A patch rich in carboxylates, with only a few small or aliphatic side chains among them, poses an awkward problem: a binder has to cover the nonpolar surface without stripping water from charges it cannot pair. Such a patch lies on the helices of nitrogen regulatory protein P-II from Portibacter lacus, the target here. All structures and binding effects below are computed, and none has been measured.

Target sequence: MLFKANVGITNGEKKNDCDGIRSFIIVTSLQCQINSKHFYKVNKTKLMKKIEAIIRSSKFDDVKDALAAIHVDFFTFMEVKGFGKQKGEQVVYRGAVYDVGYIARMKLDIYSKDDDCEEIVNIIMDSAKTGEIGDGKVIVTDISEMWSVRLGTKNESAL

Starting minibinder, 73 residues: PDPWHQQVLANLPDPADREAARRVMAKLDAGGRLSQDDFRFLLRVFDEARQAGNKIFKYMILYLLREGARNNQ

A model of the two together, with the target as the first chain:
């Protein structure tokens, strides 16, 4: 589909297709690239990207396995606490209930070539989504330089 | 043998599909171009993986599609 045609959804696609919709968009984009060489020229020699994914801890293994399926085998991760819109955990102290207003999440830091970035983001989104408040965010930042400590190489050669 | 390649093959019960996948992966390892038939094969297998709920295999096929698109530019 060459347009972003937001026209009707065929029968059956709605029921299991939140995951399928993002994958379908990726596949449609690839089919478009196969039929047009303009996309290949645009993606050459862009800045590398840092991808920060804040996701539910229960989705960490799903995201890790999805990343491995596309040869993203290295990233760093940590547990973080979020404060804000989702309901926080409750703590009982001396017979009273308190809402601490924050929740634990996993944060993954992934470093990619520019032309891999969109696929990595889409795979994270597809594998981490539940549809409920608190699913998290994916943040993309340009990398000015990245260096391999061991090799002294930089940018894509440092991956 | 490449464990990633073996995982792709393990997800394909039809011997003809395994042979098609071997050809595709061999072409990509050599930096070669995929034919239109190769892309049709990958798109069919992608859709079958999606319908079956086999997310990891779906992502593996998506990777092959992306590499094929890059090599054909």
């Amino acid at each position: 589909m060459l347009f972003k045609a937001n026209v009707g959804i065929t029968n059956g696609e709605k029921k299991n297709d939140c995951d399928g919709i993002r994958s379908f968009i990726i596949v449609t984009s690839l089919q478009c690239q196969i039929n047009s060489k303009h996309f290949y020229k645009v993606n050459k020699t862009k800045l590398m990207k840092k991808i920060e994914a804040i996701i539910r801890s229960s989705k960490f293994d799903d995201v890790k396995d999805a990343l491995a399926a596309i040869h993203v085998d290295f990233f760093t991760f940590m547990e973080v606490k979020g404060f804000g819109k989702q309901k926080g955990e409750q703590v009982v102290y001396r017979g009273a209930v308190y809402d601490v207003g924050y929740i634990a999440r996993m944060k993954l830091d992934i470093y990619s070539k520019d032309d891999d970035c969109e696929e990595i983001v889409n795979i994270i989104m597809d594998s981490a989504k539940t549809g409920e408040i608190g699913d998290g965010k994916v943040i993309v930042t340009d990398i000015s330089e990245m260096w391999s400590v061991r090799l002294g190489t930089k940018n894509e050669s440092a991956l | 043998p490449d464990p990633w390649h073996q995982q792709v093959l393990a997800n394909l019960p039809d011997p003809a599909d395994r042979e098609a996948a071997r050809r595709v992966m061999a072409k990509l390892d050599a930096g070669g171009r995929l034919s239109q038939d190769d892309f049709r094969f990958l798109l069919r297998v992608f859709d079958e993986a999606r319908q079956a709920g086999n997310k990891i295999f779906k992502y593996m096929i998506l990777y092959l599609l992306r590499e094929g698109a890059r090599n054909n530019q």

On the target, Ala66, Ala69, Ile70 and Ile123 supply the nonpolar surface, with His71 in an adjoining loop and Asp65, Asp115, Asp116, Glu119 and Asp126 around them. The starting binder meets them mainly with helix 4, plus Trp4 from helix 1. It also reaches a stretch of the target running from Asp19 to Ile34. Each round mutates the binder in the incumbent, the best design so far, and is judged against it.

Round 1 makes R50Q/I56V/Y59M. Arg50, in helix 3, rests on the target's Gly20. In helix 4, Ile56 lies against the target's Asp65, while Tyr59 covers its Ala66, Ile123, Asp126 and Ser127 and hydrogen-bonds to Asp126. The set is predicted to be very harmful, and no reliable pose emerges. Methionine offers neither a flat ring nor a hydroxyl, which makes Y59M a plausible cause, though the other mutations may contribute.

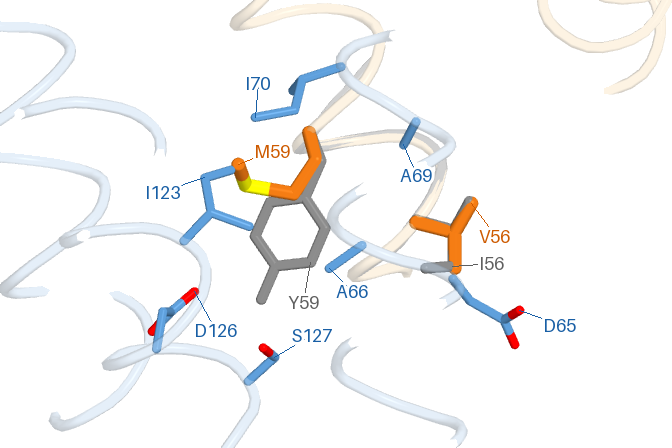
Y59M and I56V near target Asp65, Ala66, Ile123 and Asp126, with old side chains gray, new ones orange and target residues blue, as in every close-up. Each close-up shows one of several predicted models, with close polar atoms joined by dashes; only those that persist from model to model count as bonds in the text.

Round 2 tries L62I/Y63F/R66A, all in helix 4. Leu62 touches the target's Ile26, and Tyr63 its Ile70 and His71. Arg66 forms salt bridges with target Asp116 and Glu119 and a hydrogen bond to the Asp115 backbone. These mutations are expected to hurt badly, leaving the binder's placement uncertain. Alanine can replace none of the arginine's polar contacts, probably a serious loss beside so much negative charge.

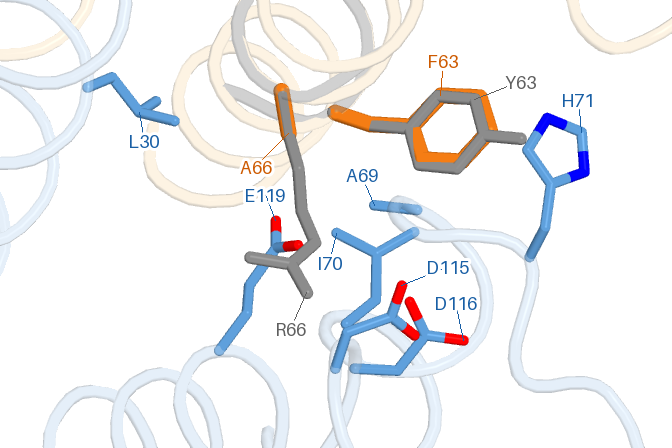
R66A and Y63F with target Ile70, His71, Asp115, Asp116 and Glu119.

In round 3, Y63F/R70E takes the hydroxyl off the ring beside target Ile70 and His71 and replaces Arg70, which binds the target's Asp116 side chain and Asp115 backbone. The pair is predicted to be strongly harmful, with no dependable complex. Glutamate would face Asp116 with a like charge, so repulsion is a reasonable suspect, but Y63F cannot be cleared.

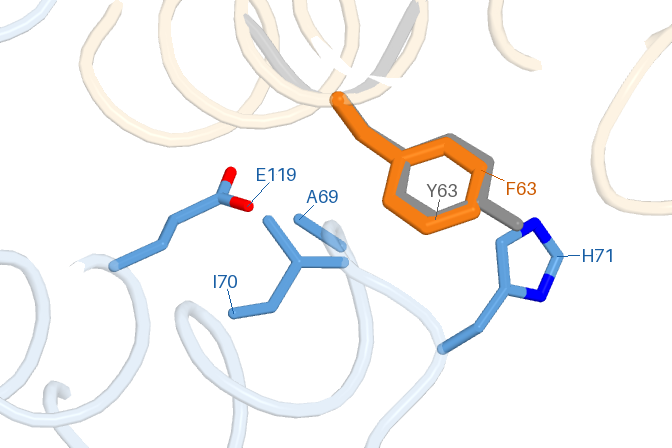
Y63F beside target Ala69, Ile70, His71 and Glu119.

Round 4 brings L43M/R66L. Leu43, in helix 3, only grazes the target's Val27 and Gln31, whereas Arg66 engages its Asp115, Asp116 and Glu119. Together they are expected to hurt severely, and the binder finds no settled position. Leucine restores some bulk that alanine lacked, but no charge or hydrogen-bond donor, suggesting that bulk alone is insufficient at position 66.

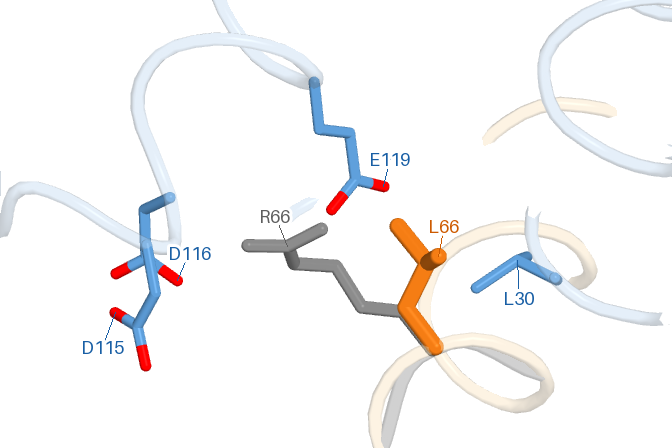
R66L with target Leu30, Asp115, Asp116 and Glu119.

Round 5 changes three aromatics with W4E/F39V/Y63W. Trp4 lies over the target's Ala69 and His71 and hydrogen-bonds to the Ala69 backbone. Phe39, in helix 3, contacts target Ile34, and Tyr63 contacts Ile70 and His71. The trio is predicted to be highly harmful and gives no trustworthy pose. Glutamate lacks both the broad face and the NH donor of an indole, and tryptophan may be too large at position 63.

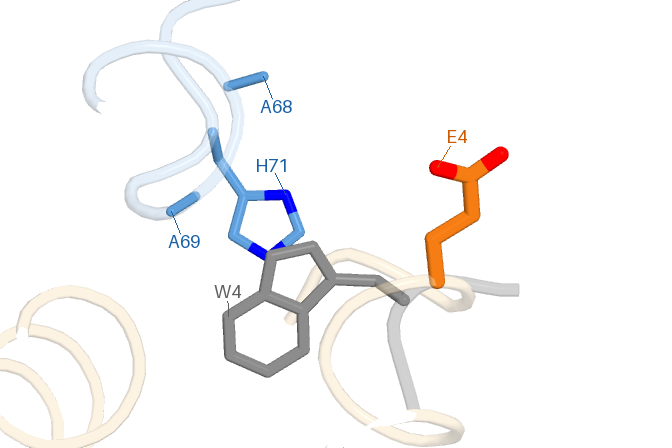
W4E near target Ala68, Ala69 and His71.

Round 6, W4E/A69S, again removes the indole from target Ala69 and His71. It also alters the binder's own Ala69, in helix 4, which brushes the target's Leu30, Gln33 and Ile34. This is expected to hurt a great deal, and the docking is again unresolved. Since the accompanying mutation is small and peripheral, suspicion of W4E grows.

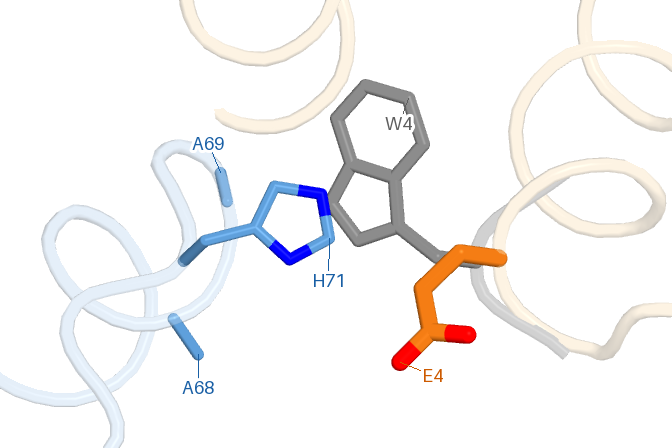
W4E with target Ala68, Ala69 and His71.

Round 7 introduces M25L/Y63H. Met25, in helix 2, has no stable contact with the target, and Tyr63 sits against its Ile70 and His71. The pair is predicted to be helpful, and the variant becomes the incumbent. His63 keeps both neighbors and adds packing and a hydrogen bond to target Glu119, while Leu25 stays out of contact. The binder shifts, giving up the salt bridge from Lys58 to target Asp19 and the contact of Leu62 with target Ile26. A compact ring able to donate a hydrogen bond seems well suited to this border between nonpolar and acidic surface, although M25L may share the credit.

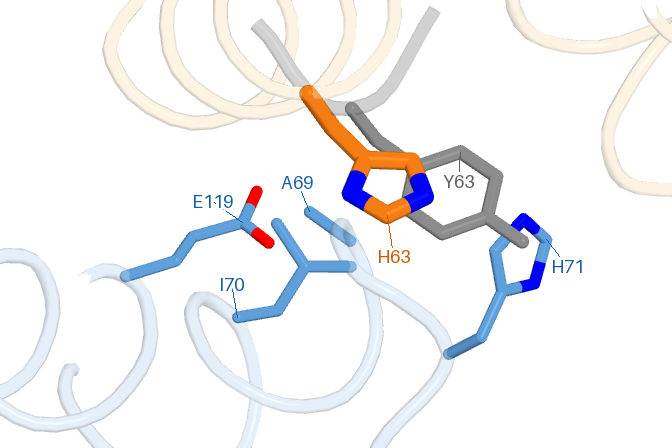
Y63H among target Ala69, Ile70, His71 and Glu119.

Round 8 applies I56L/H63T/R70Y to this incumbent. Ile56 touches target Asp65, His63 spans Ile70, His71 and Glu119, and Arg70 holds Asp115 and Asp116. The combination is expected to hurt heavily, and no convincing pose remains. Threonine is probably too short to stand in for the imidazole, and tyrosine cannot form the salt bridge.

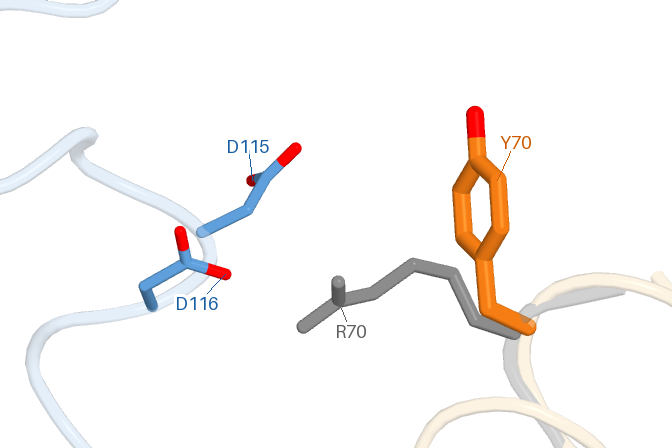
R70Y next to target Asp115 and Asp116.

Round 9 tests H5S/D47E/R50K. His5 is in helix 1, Asp47 and Arg50 are in helix 3, and none now touches the target consistently. The mutations are expected to help, and all three are carried forward. The pose moves, but the new side chains make no lasting target contacts either. Glutamate generally favors a helix more than aspartate does, so an effect on the binder's fold is possible, but the contacts do not explain the gain.

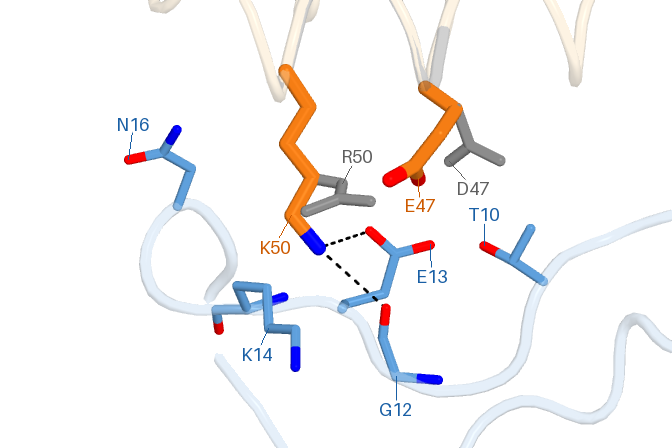
R50K and D47E with target Thr10, Gly12, Glu13, Lys14 and Asn16.

Round 10 makes F39I/I56H/K58T. Phe39 is by now off the target, Ile56 lies on target Asp65, and Lys58, in helix 4, forms a salt bridge with target Asp126. The set is predicted to be very harmful. In a shifted pose, His56 hydrogen-bonds to the target's Asp65 backbone and packs against its Ala68 and Ala69, while Ile39 and Thr58 make no steady contact. The new interactions may fail to repay the lost salt bridge, or F39I may disturb the binder's own packing.

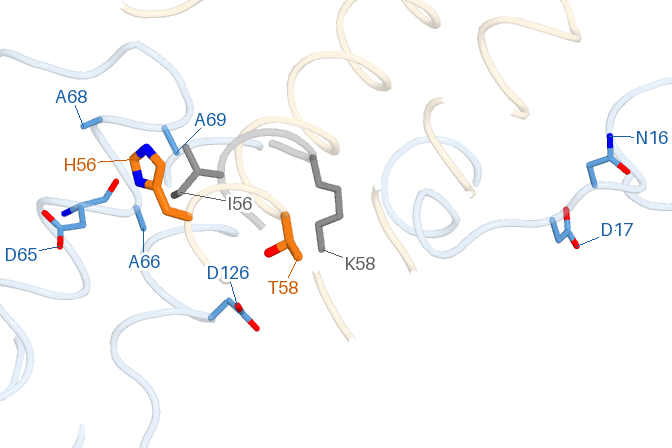
I56H and K58T with target Asp65, Ala68, Ala69 and Asp126.

Round 11, K55Q/K58H, replaces two lysines of helix 4. Lys55 only skims the target's Asp126, and Lys58 pairs with it. The change is expected to hurt greatly, leaving no well-defined complex. Glutamine is neutral and histidine mostly so, and as in the previous round, withdrawing positive charge from Asp126 is a likely cost.

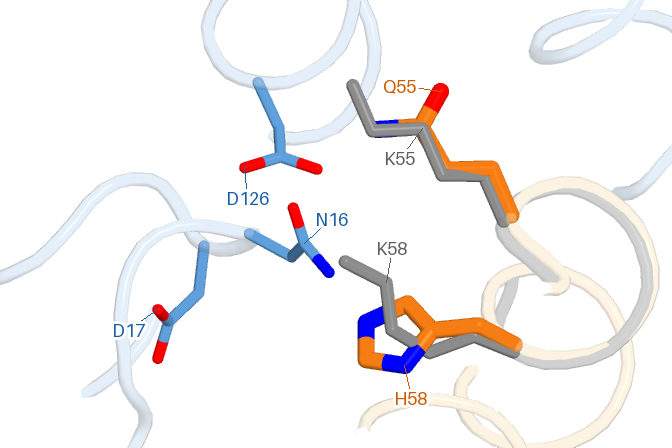
K58H and K55Q near target Asn16, Asp17 and Asp126.

Round 12 combines W4F/L43E/H63Y. Trp4 covers target Ala69 and His71, Leu43 has no regular contact, and His63 bonds to target Glu119 beside Ile70 and His71. The prediction is that these are strongly harmful, with the binder's position left in doubt. Phenylalanine cannot donate the indole's hydrogen bond, and tyrosine made no bond to Glu119 in the starting design, so either could be responsible.

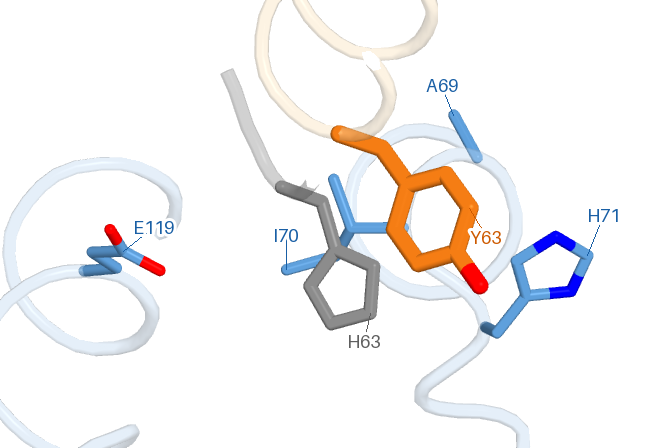
H63Y with target Ala69, Ile70, His71 and Glu119.

In round 13, E47K/R70M alters Glu47, which is clear of the target, and Arg70, which forms a salt bridge with target Asp116. The pair is expected to hurt sharply, and no credible pose is found. Methionine is long and flexible but uncharged, so length is probably not enough at position 70. A lysine added elsewhere does not appear to compensate.

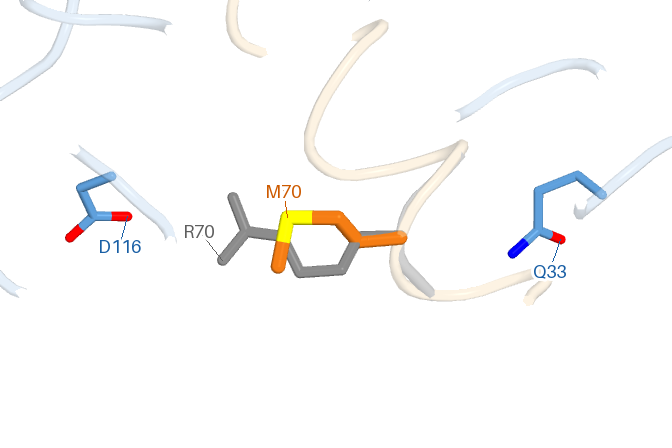
R70M near target Gln33 and Asp116.

Round 14 makes L43E/L62E/E67Q. Leu43 in helix 3 and Leu62 and Glu67 in helix 4 all lack persistent target contacts. This set is predicted to be helpful and yields a new incumbent. The pose adjusts, yet none of the replacements engages the target steadily, so the contacts offer no direct explanation. Making two idle leucines polar may disfavor competing ways of docking. L43E is tolerated in this company, which points back to W4F or H63Y in round 12.

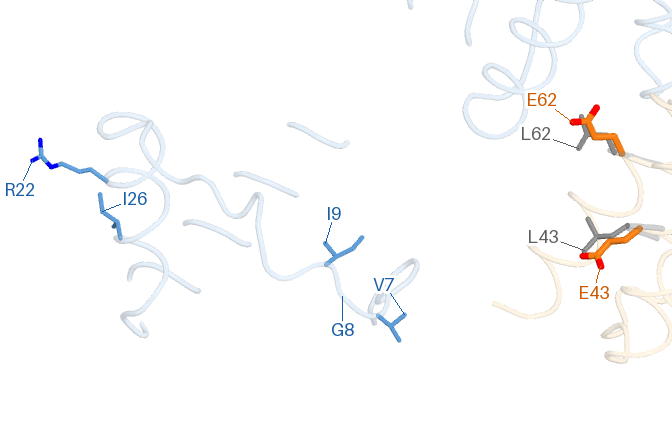
L43E and L62E with target Val7, Gly8, Ile9, Arg22 and Ile26.

Round 15 tries W4F/H63Y/N71Q. Trp4 now hydrogen-bonds to the backbone of both Ala68 and Ala69 on the target, His63 retains its bond to target Glu119, and Asn71, in helix 4, has no stable partner there. The mutations are predicted to be severely harmful, and the pose becomes unreliable. The two ring swaps shared with round 12 are the likely cause, though their effects remain unseparated.

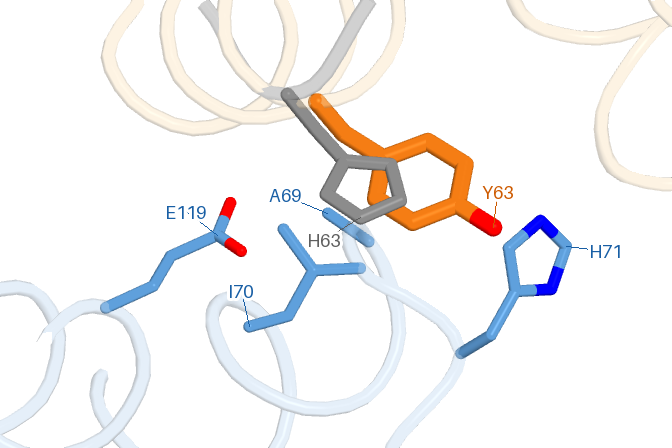
H63Y beside target Ala69, Ile70, His71 and Glu119.

Round 16 brings I56N/Y59L. Ile56 rests on target Asp65, and Tyr59 lies across Ala66, Ile123 and Asp126, hydrogen-bonding to the last. Both together are expected to hurt badly, with no secure placement of the binder. Leucine, like methionine earlier, is hydrophobic but offers the aspartate no hydroxyl, and asparagine gives up nonpolar bulk at position 56.

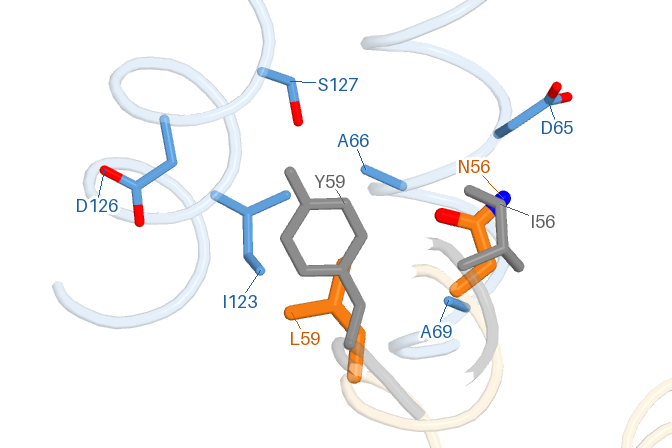
I56N and Y59L with target Asp65, Ala66, Ile123 and Asp126.

Round 17 is I56V/H63E/R66K. Ile56 contacts target Asp65, while His63 and Arg66 both bind target Glu119, the arginine also reaching the Asp115 backbone. The variant is predicted to be highly harmful and has no dependable pose. Glu63 would confront Glu119 with another carboxylate. Lysine keeps the charge at position 66 but may not bridge two partners as a guanidinium can.

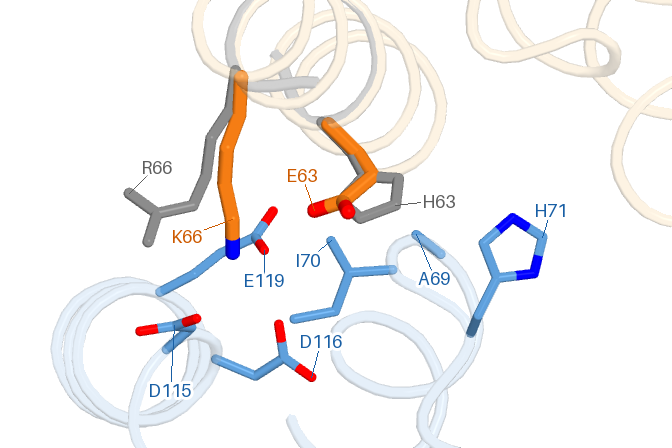
H63E and R66K with target Ile70, His71, Asp115, Asp116 and Glu119.

Round 18 tests W4Y/Y59W/M60I. Trp4 and Met60, the latter in helix 4, both lie on the target's Ala69, and Tyr59 covers its Ala66, Ile123 and Asp126. These swaps are expected to hurt severely, leaving the complex poorly defined. Each preserves the general character of the side chain but changes its shape, and the two new rings put their donors in different places, suggesting that geometry matters here.

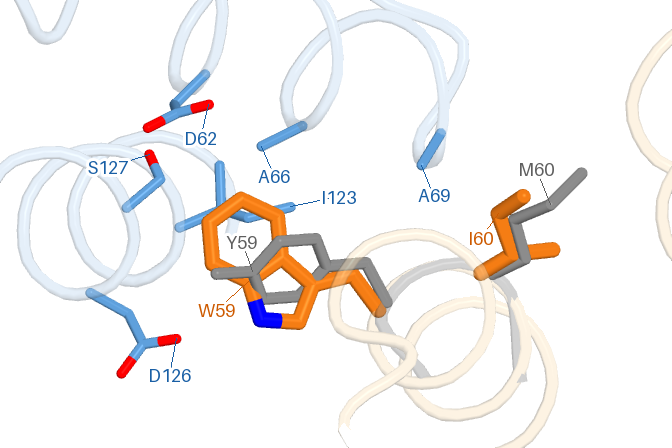
Y59W and M60I near target Ala66, Ala69, Ile123 and Asp126.

Round 19 makes M60V/R66N. Met60 packs against target Ala69, and Arg66 links the target's Asp115 backbone to Glu119. The pair is predicted to be very harmful, with no reliable docking. Asparagine is short and neutral, and valine, branched near the backbone like the isoleucine before it, probably lacks methionine's reach.

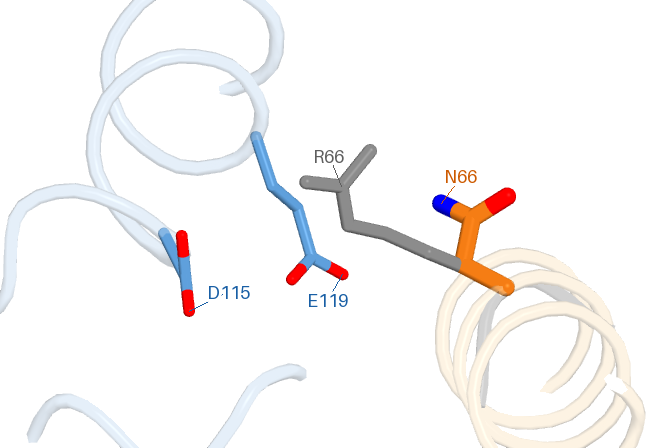
R66N with target Asp115 and Glu119.

The best design overall is the incumbent from round 14, carrying H5S/M25L/L43E/D47E/R50K/L62E/Y63H/E67Q. It is predicted to bind far better than the start, with a confidently modelled interface. Of its new residues, only His63 steadily touches the target.

Final sequence: PDPWSQQVLANLPDPADREAARRVLAKLDAGGRLSQDDFRFLERVFEEAKQAGNKIFKYMIEHLLRQGARNNQ

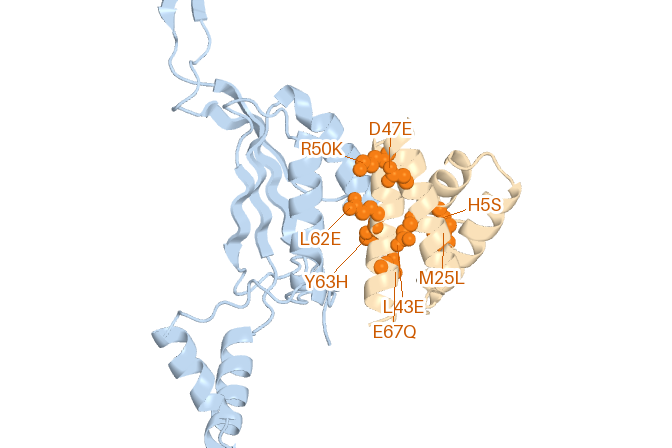
The whole final complex, with the target pale blue, the binder pale orange and side chains that differ from the start as orange spheres.

The predictions favor a binder whose helix 4 covers the small nonpolar patch and answers the surrounding acids. Lys58 and Arg70 supply long, positive side chains for target Asp126 and Asp116, and Arg66 pairs with Glu119, with both arginines also bonding to the Asp115 backbone. Ile56 and Met60 provide nonpolar packing against target Asp65 and Ala69.

Three rings each combine packing with hydrogen bonding. Trp4 covers target Ala69 and His71 and bonds to the Ala68 and Ala69 backbone. Tyr59 covers target Ala66 and Ile123 and bonds to Asp126. His63 lies against target Ile70 and His71 and bonds to Glu119.

The predictions argue against neutralizing the three basic residues, putting carboxylates at positions 4, 63 or 70, reshaping those rings, or substituting branched residues for Met60. Because every round changes several residues at once, these preferences are inferences. Positions off the interface appear to leave more freedom, and even acidic residues are accommodated at 43, 47 and 62.